The target is ribosomal protein L11 methyltransferase from Myxococcota, possibly a single domain of it.

Target sequence: MAGAVAQALRAGRSPRNHDFDRFLPDDLRRVSAQFWTPIEVAVRAAQWLDELDVRTVVDVGSGAGKFCVAAALAGRSHFTGIEQRSRLVMAARGLARVYEIEDRVRFVEAALGRAEVPRADAYYFFNPFGENLFGREDHLDDDVELGVDRYQRDTAAAEELLNEAPLGTYLLTYNGFGGRVPDSYDEVRVDRELPNVLRMWRKARLVAAGPGLRADEL

Starting minibinder: LKAYLTVEELDKRAARLQKKIDKAKRDLSNPKKAYLAQAQLRFLTWQYNATMELRPYAEEAEKEERENQ

All structures and binding outcomes here are predictions, with no experimental measurements behind them.

Y4K with Y35K is predicted to improve binding. In the binder's N-terminal loop, Y4 hydrogen-bonds to target E40; K4 makes a salt bridge there and still rests against target L194 and P195. On helix 2, K35 keeps the tyrosine's contact with target V148 and adds a salt bridge to D149. Lysine plausibly suits both spots because its carbon chain can pack while its tip reaches an acid, though I can't divide the credit. This candidate becomes the parent, the design that further mutations build on.

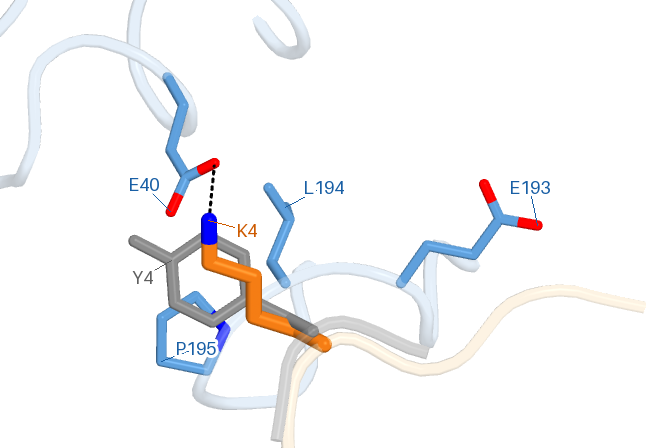
Y4K beside target E40, E193, L194 and P195, with the old side chain gray, the new one orange and target residues blue. Throughout, dashed lines are the polar contacts of just the one model drawn; the description keeps to bonds found in a majority of the models.

Next come F43Y and W46E, both on helix 2. Predicted binding is essentially unaffected. Y43 stays against target F134 but trades L133 for G130. W46 lies against target N175 and G176, whereas the smaller E46 only grazes G178 and G179. The mutations could each be neutral or could cancel out. The parent stays as it is.

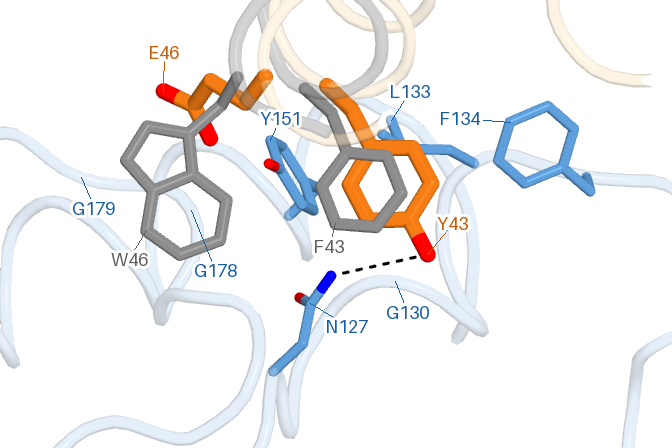
F43Y and W46E with target N127, G130, L133, F134, Y151, G178 and G179.

The R13L, A50L, E53K candidate is compared with the parent, and its predicted binding is far worse. It has no reliable placement on the target, so only the old contacts can guide us. R13, on helix 1, hydrogen-bonds to the backbone of target P195, which a leucine side chain cannot do. On helix 2, A50 just brushes target N196 and V197, while E53 forms salt bridges with target R192 and R199. Lysine would presumably be repelled by those arginines. None of this is carried forward.

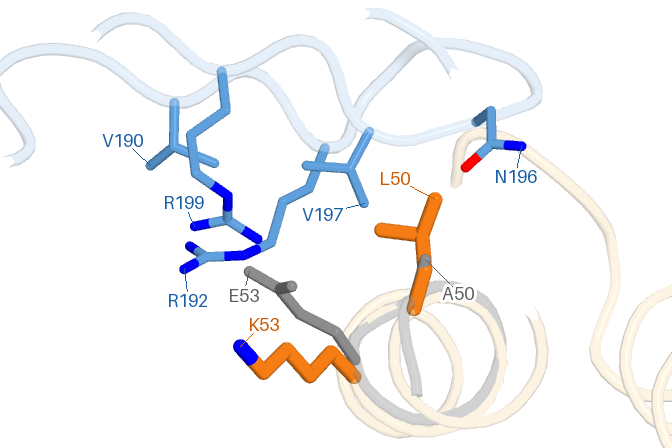
E53K and A50L laid onto the parent's pose, near target V190, R192, N196, V197 and R199.

For F43Y with A50L, we'd expect stronger binding than the parent's. Y43 retains the phenylalanine's packing with target L133 and F134, extends it to N127 and G130, and hydrogen-bonds to N127. L50 settles against target N175 and V197, apparently filling space that alanine leaves open. The binder's loop also shifts: A3 meets target E40, while K4 leaves target P195 and moves its salt bridge from E40 to E193.

Both mutations have appeared in discarded candidates, so a combination's result is a poor verdict on any one member. The pair joins the parent.

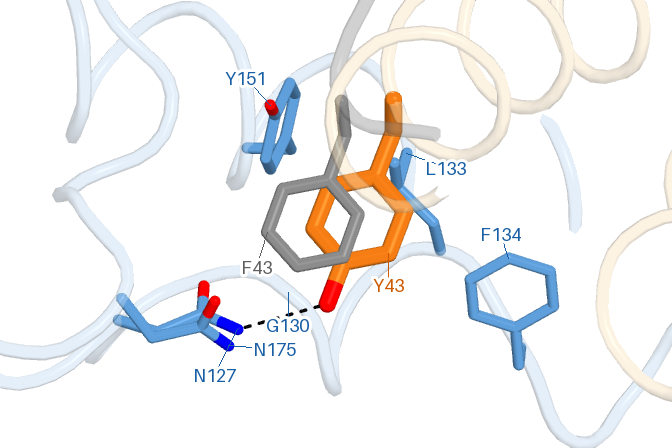
F43Y among target N127, G130, L133, F134, Y151 and N175.

Here's my read on A39G with L44F: a predicted loss in affinity. On helix 2, A39 lightly touches target L133 and V148, and glycine keeps only the brush with L133. L44 sits against target F134, but F44 finds no lasting contact. Binder Q40 also loses its packing with target F134, as does binder L50 with target V197. Glycine may loosen the helix, and the rigid ring may fit less well than leucine. Neither is kept.

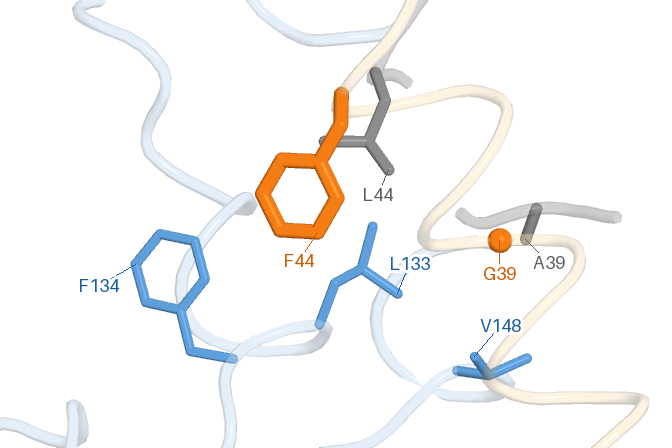
A39G and L44F near target L133, F134 and V148.

L1M with K32R is expected to make no real difference to binding. At the binder's N-terminus, L1 skims target S14 and E40, and M1 has no stable partner. On helix 2, R32 replaces a faint contact with target E145 by a salt bridge to D141. Meanwhile binder K4 loses its salt bridge to target E193, which may offset the gain. The parent is unchanged.

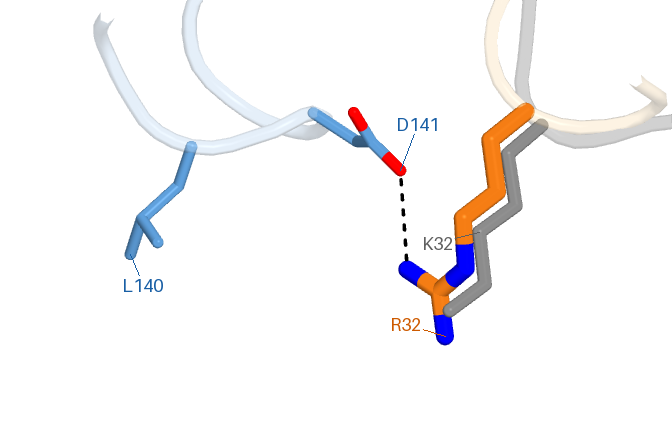
K32R beside target L140 and D141.

Now take L5I, R42M and L54M together. Modelled binding is greatly diminished. In the loop, I5 keeps target P195 and adds L194. On helix 2, M42 lies against target A215 and D216, where R42 only skirts D216 and E217. M54 holds target N196 and V197 but lacks leucine's contact with R192, and binder K4 stops packing against target E193. Those losses may matter, but the contacts don't really explain so large a drop. The candidate is discarded.

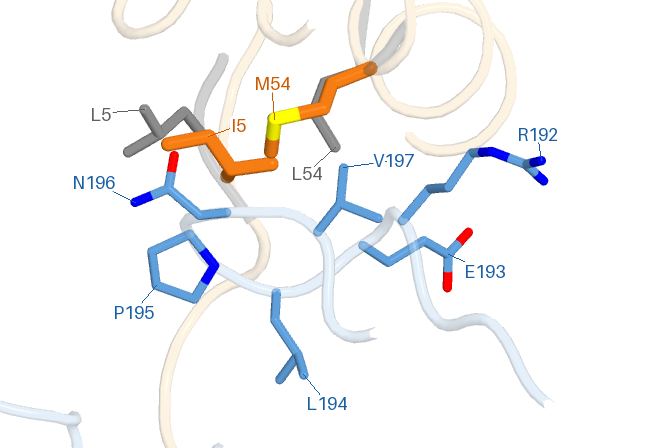
L54M and L5I along the target stretch from R192 to V197.

Set against the parent, the K35R, R42L candidate is predicted to bind far worse. No trustworthy complex emerges for these helix 2 mutations. In the parent, K35 rests on target V148 and pairs with D149, while R42 hardly reaches the target. Arginine keeps the charge at 35, so its shape could be the problem, or R42 could matter in a way its contacts don't show. The parent keeps both residues.

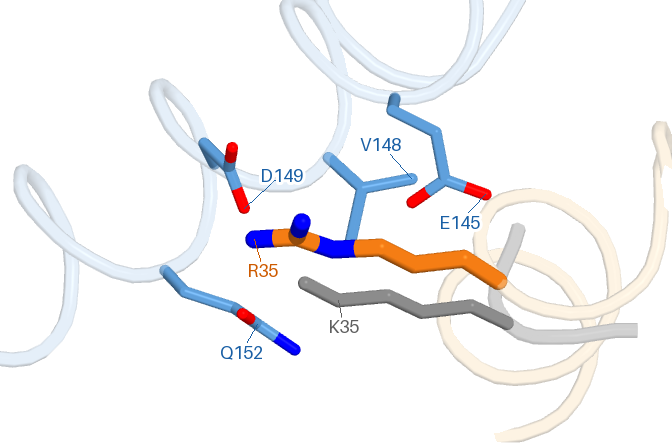
K35R superimposed on the parent's pose, with target E145, V148, D149 and Q152.

With A3K, K32E and L36K, we'd expect much weaker binding than the parent's. L36, on helix 2, nestles among target L133, V144 and V148, and K36 retains only V148. Putting a charge into that hydrophobic patch is a likely cost. However, K3 also loses alanine's contact with target E40, E32 loses lysine's slight touch on target E145, and binder K4 gives up its packing and salt bridge with target E193. The blame can't be separated, and all three are dropped.

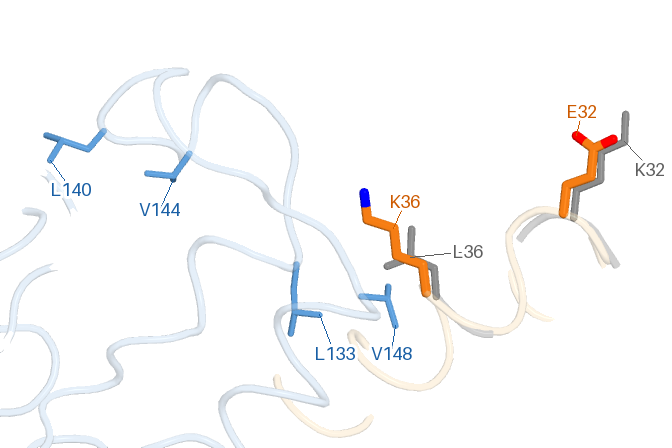
L36K and K32E with target L133, L140, V144 and V148.

My read on K4V, Q40L and Q47H: a large loss in predicted affinity. V4 still touches target E193, but without lysine's salt bridge or the backbone hydrogen bond. On helix 2, L40 lies against target L133 and F134 but cannot reproduce glutamine's hydrogen bond to the L133 backbone. H47 merely contacts target N175, to which Q47 hydrogen-bonds. Binder L36 and L44 also come away from target L133 and F134, respectively. Simple packing seems a poor substitute for these polar links, and the parent stands.

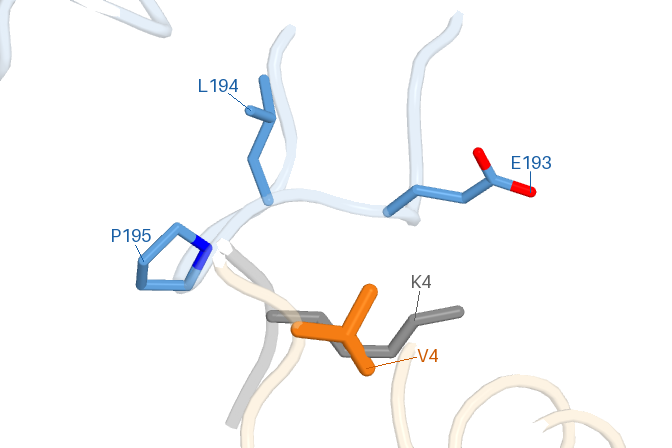
K4V next to target E193, L194 and P195.

The combination of L1M, W46E and P56A is predicted to improve binding. W46 lies along the target loop from N175 to G178, whereas E46 hydrogen-bonds to the backbone of target F177 and G178. A carboxylate is a natural partner for the exposed NH groups of a glycine-rich loop. M1 loses leucine's faint contacts, and position 56 has no steady contact before or after, although removing proline could stabilize helix 2.

Elsewhere, binder A39 settles onto target L133, Q47 gains a hydrogen bond to the target's N175 backbone, and Y57 switches its hydrogen bond from target R192 to E193. Binder A3 leaves target E40, and K4 loses its salt bridge to target E193. W46E is the tempting explanation, but it isn't isolated, and its earlier pairing with F43Y shows neither these backbone bonds nor a gain. All three mutations enter the parent.

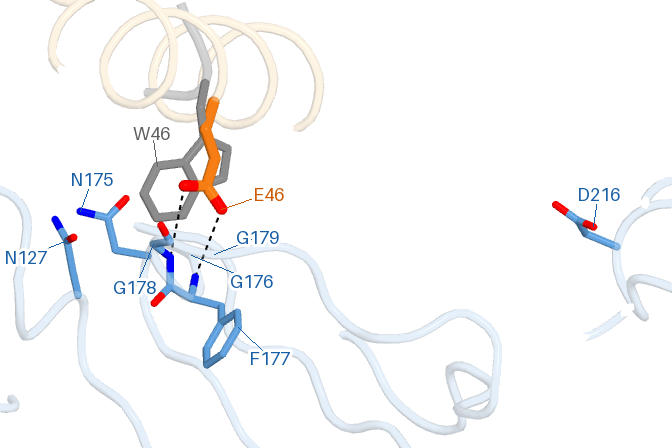
W46E with target N127, D216 and the loop from N175 to G179.

Here R13E, S29K and Y57I are examined. Predicted binding falls sharply, and the binder can't be placed with any certainty. The parent's R13 hydrogen-bonds to target N196 and the P195 backbone, and glutamate cannot take over as a donor. Y57, on helix 2, leans on target R192 and E193 and hydrogen-bonds to the latter; isoleucine has neither its ring nor its hydroxyl. S29, on helix 1, has no regular target contact, making it the least likely culprit. Nothing is retained.

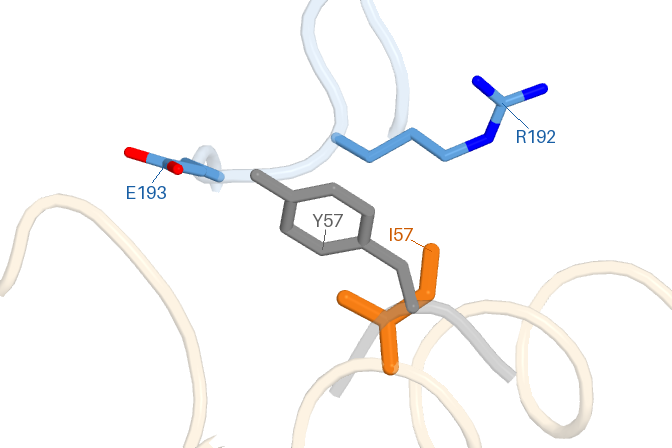
Y57I beside target R192 and E193.

The T51V, E64Y candidate is weighed against the parent, and its computed binding is about equivalent. Neither helix 2 position engages the target consistently, with the old or the new side chain, which is probably why the changes are tolerated. The parent carries on without them.

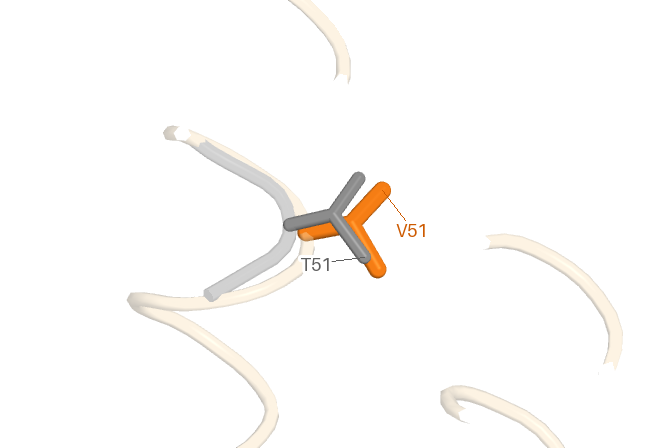
T51V, with no target residue close enough to be drawn.

For E9Q with Q38E, we'd expect binding on par with the parent's. Position 9 on helix 1 and position 38 on helix 2 have no persistent target partner in either design. In effect a negative charge moves between sites outside the interface, leaving the net charge alone. Neither mutation is adopted.

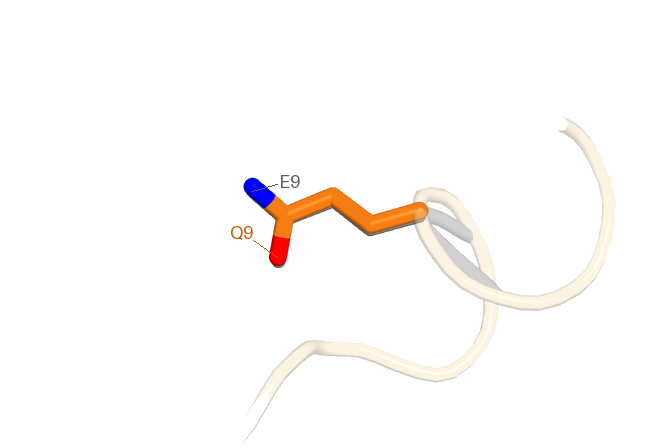
E9Q, with no target residue within drawing range.

My take on R13M with R42M: a major loss in computed affinity. M13 only brushes target N196, giving up arginine's hydrogen bonds to that residue and the P195 backbone. R42 has a marginal contact with target Q152, and M42 has nothing steady. The contacts point to position 13, but every candidate that replaces R42 also fares badly, so I wouldn't clear R42M. Both arginines stay.

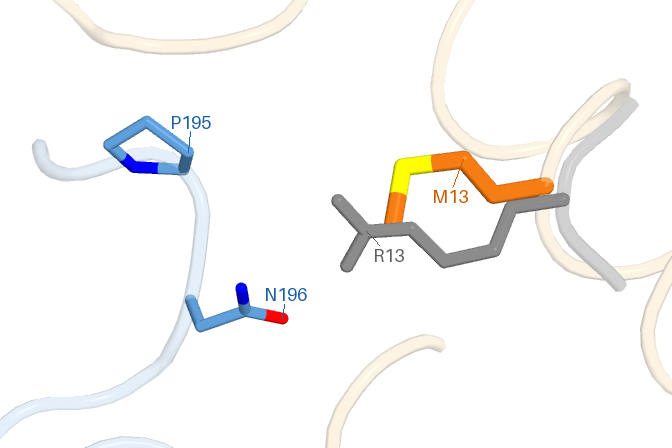
R13M near target P195 and N196.

K2E, R13K and E53K together are predicted to impair binding severely. There is no dependable bound structure to inspect. In the binder's loop, K2 grazes target E193, so E2 could bring like charges together, as could K53 beside target R192 and R199. K13 remains positive but may lack the reach and geometry for arginine's hydrogen bonds to target P195 and N196. The candidate is set aside.

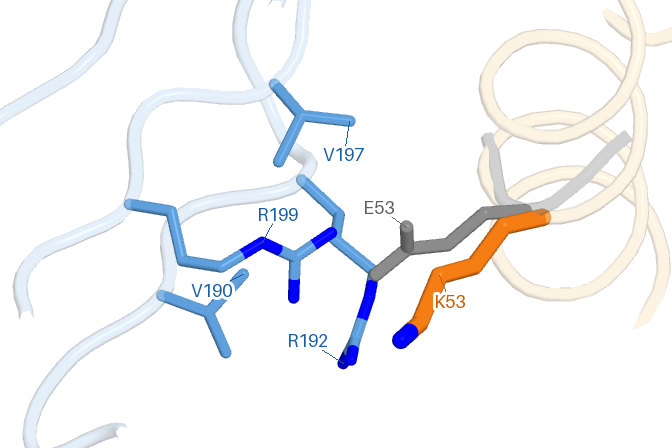
E53K overlaid on the parent's pose, with target V190, R192, V197 and R199.

Consider E53K with Y57I. Binding is predicted to be greatly reduced, again without a convincing placement. Binder R13 is intact this time, so changing these helix 2 residues is enough. The likely cause is loss of E53's salt bridges to target R192 and R199, loss of Y57's hold on target R192 and E193, or both. The parent is retained.

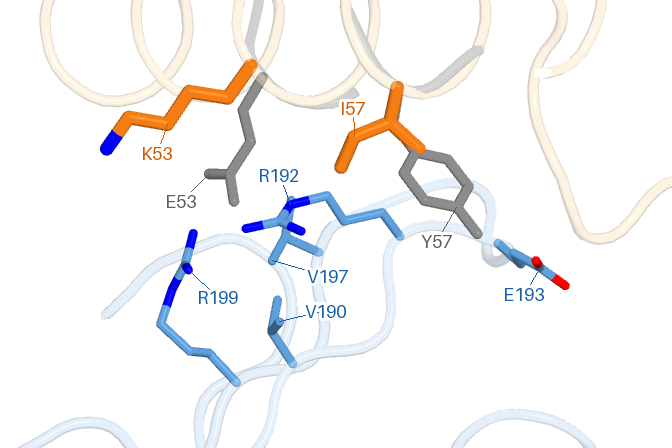
E53K and Y57I laid onto the parent's pose, with target V190, R192, E193, V197 and R199.

Compared with the parent, the M1F, L54V candidate is predicted to bind worse. Neither M1 nor F1 holds on to the target. L54 spans target R192, N196 and V197, but V54 reaches only N196. Binder E53 picks up contact with target V197, apparently without making up the difference. Valine's shorter reach and lower helix propensity are plausible reasons, though M1F isn't excluded. Neither is kept.

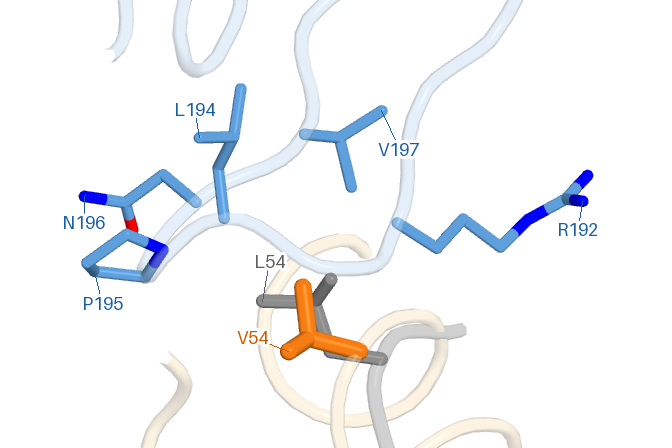
L54V with target R192, L194, P195, N196 and V197.

The best design overall carries L1M, Y4K, Y35K, F43Y, W46E, A50L and P56A. It is predicted to bind far better than the starting minibinder, and its interface is modelled with confidence.

Final sequence: MKAKLTVEELDKRAARLQKKIDKAKRDLSNPKKAKLAQAQLRYLTEQYNLTMELRAYAEEAEKEERENQ

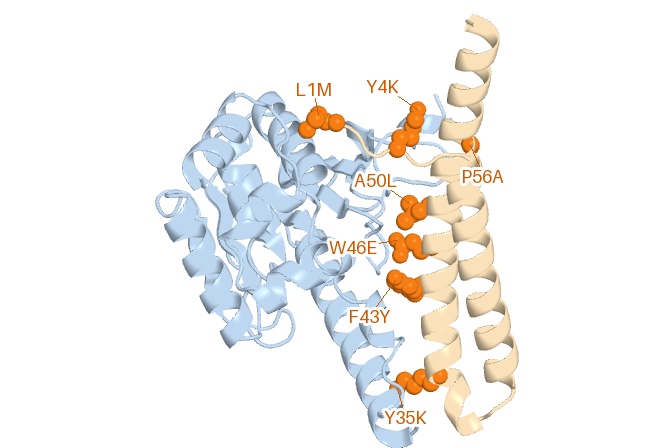
The whole final complex, with the target pale blue, the binder pale orange and side chains that differ from the start as orange spheres.

For this target, the predictions favor a binder whose helix 2 carries most of the interface. Binder L36, A39, Y43 and L44 cover the hydrophobic surface formed by target L133, F134, V144, V148 and Y151, with Y43 also bonding to target N127. Leucines at 50 and 54 cover the area around target V197. Around that packing, the favored designs supply hydrogen bonds to the target's backbone: from R13 to P195, Q40 to L133, E46 to F177 and G178, and Q47 to N175. They also match charges, with K35 facing target D149 and E53 facing target R192 and R199, while K4, L5 and Y57 hold the target loop from R192 to P195.

Since mutations always come in groups here, single-residue rules remain inferences. With that caution, the predictions argue against lysine at binder position 36 or 53, glycine at 39, phenylalanine at 44, swapping hydrogen-bonding side chains for hydrophobic ones, and replacing R13, R42 or L54. They favor keeping the hydrophobic contacts snug and giving the target's nearby charges and exposed backbone a complementary partner.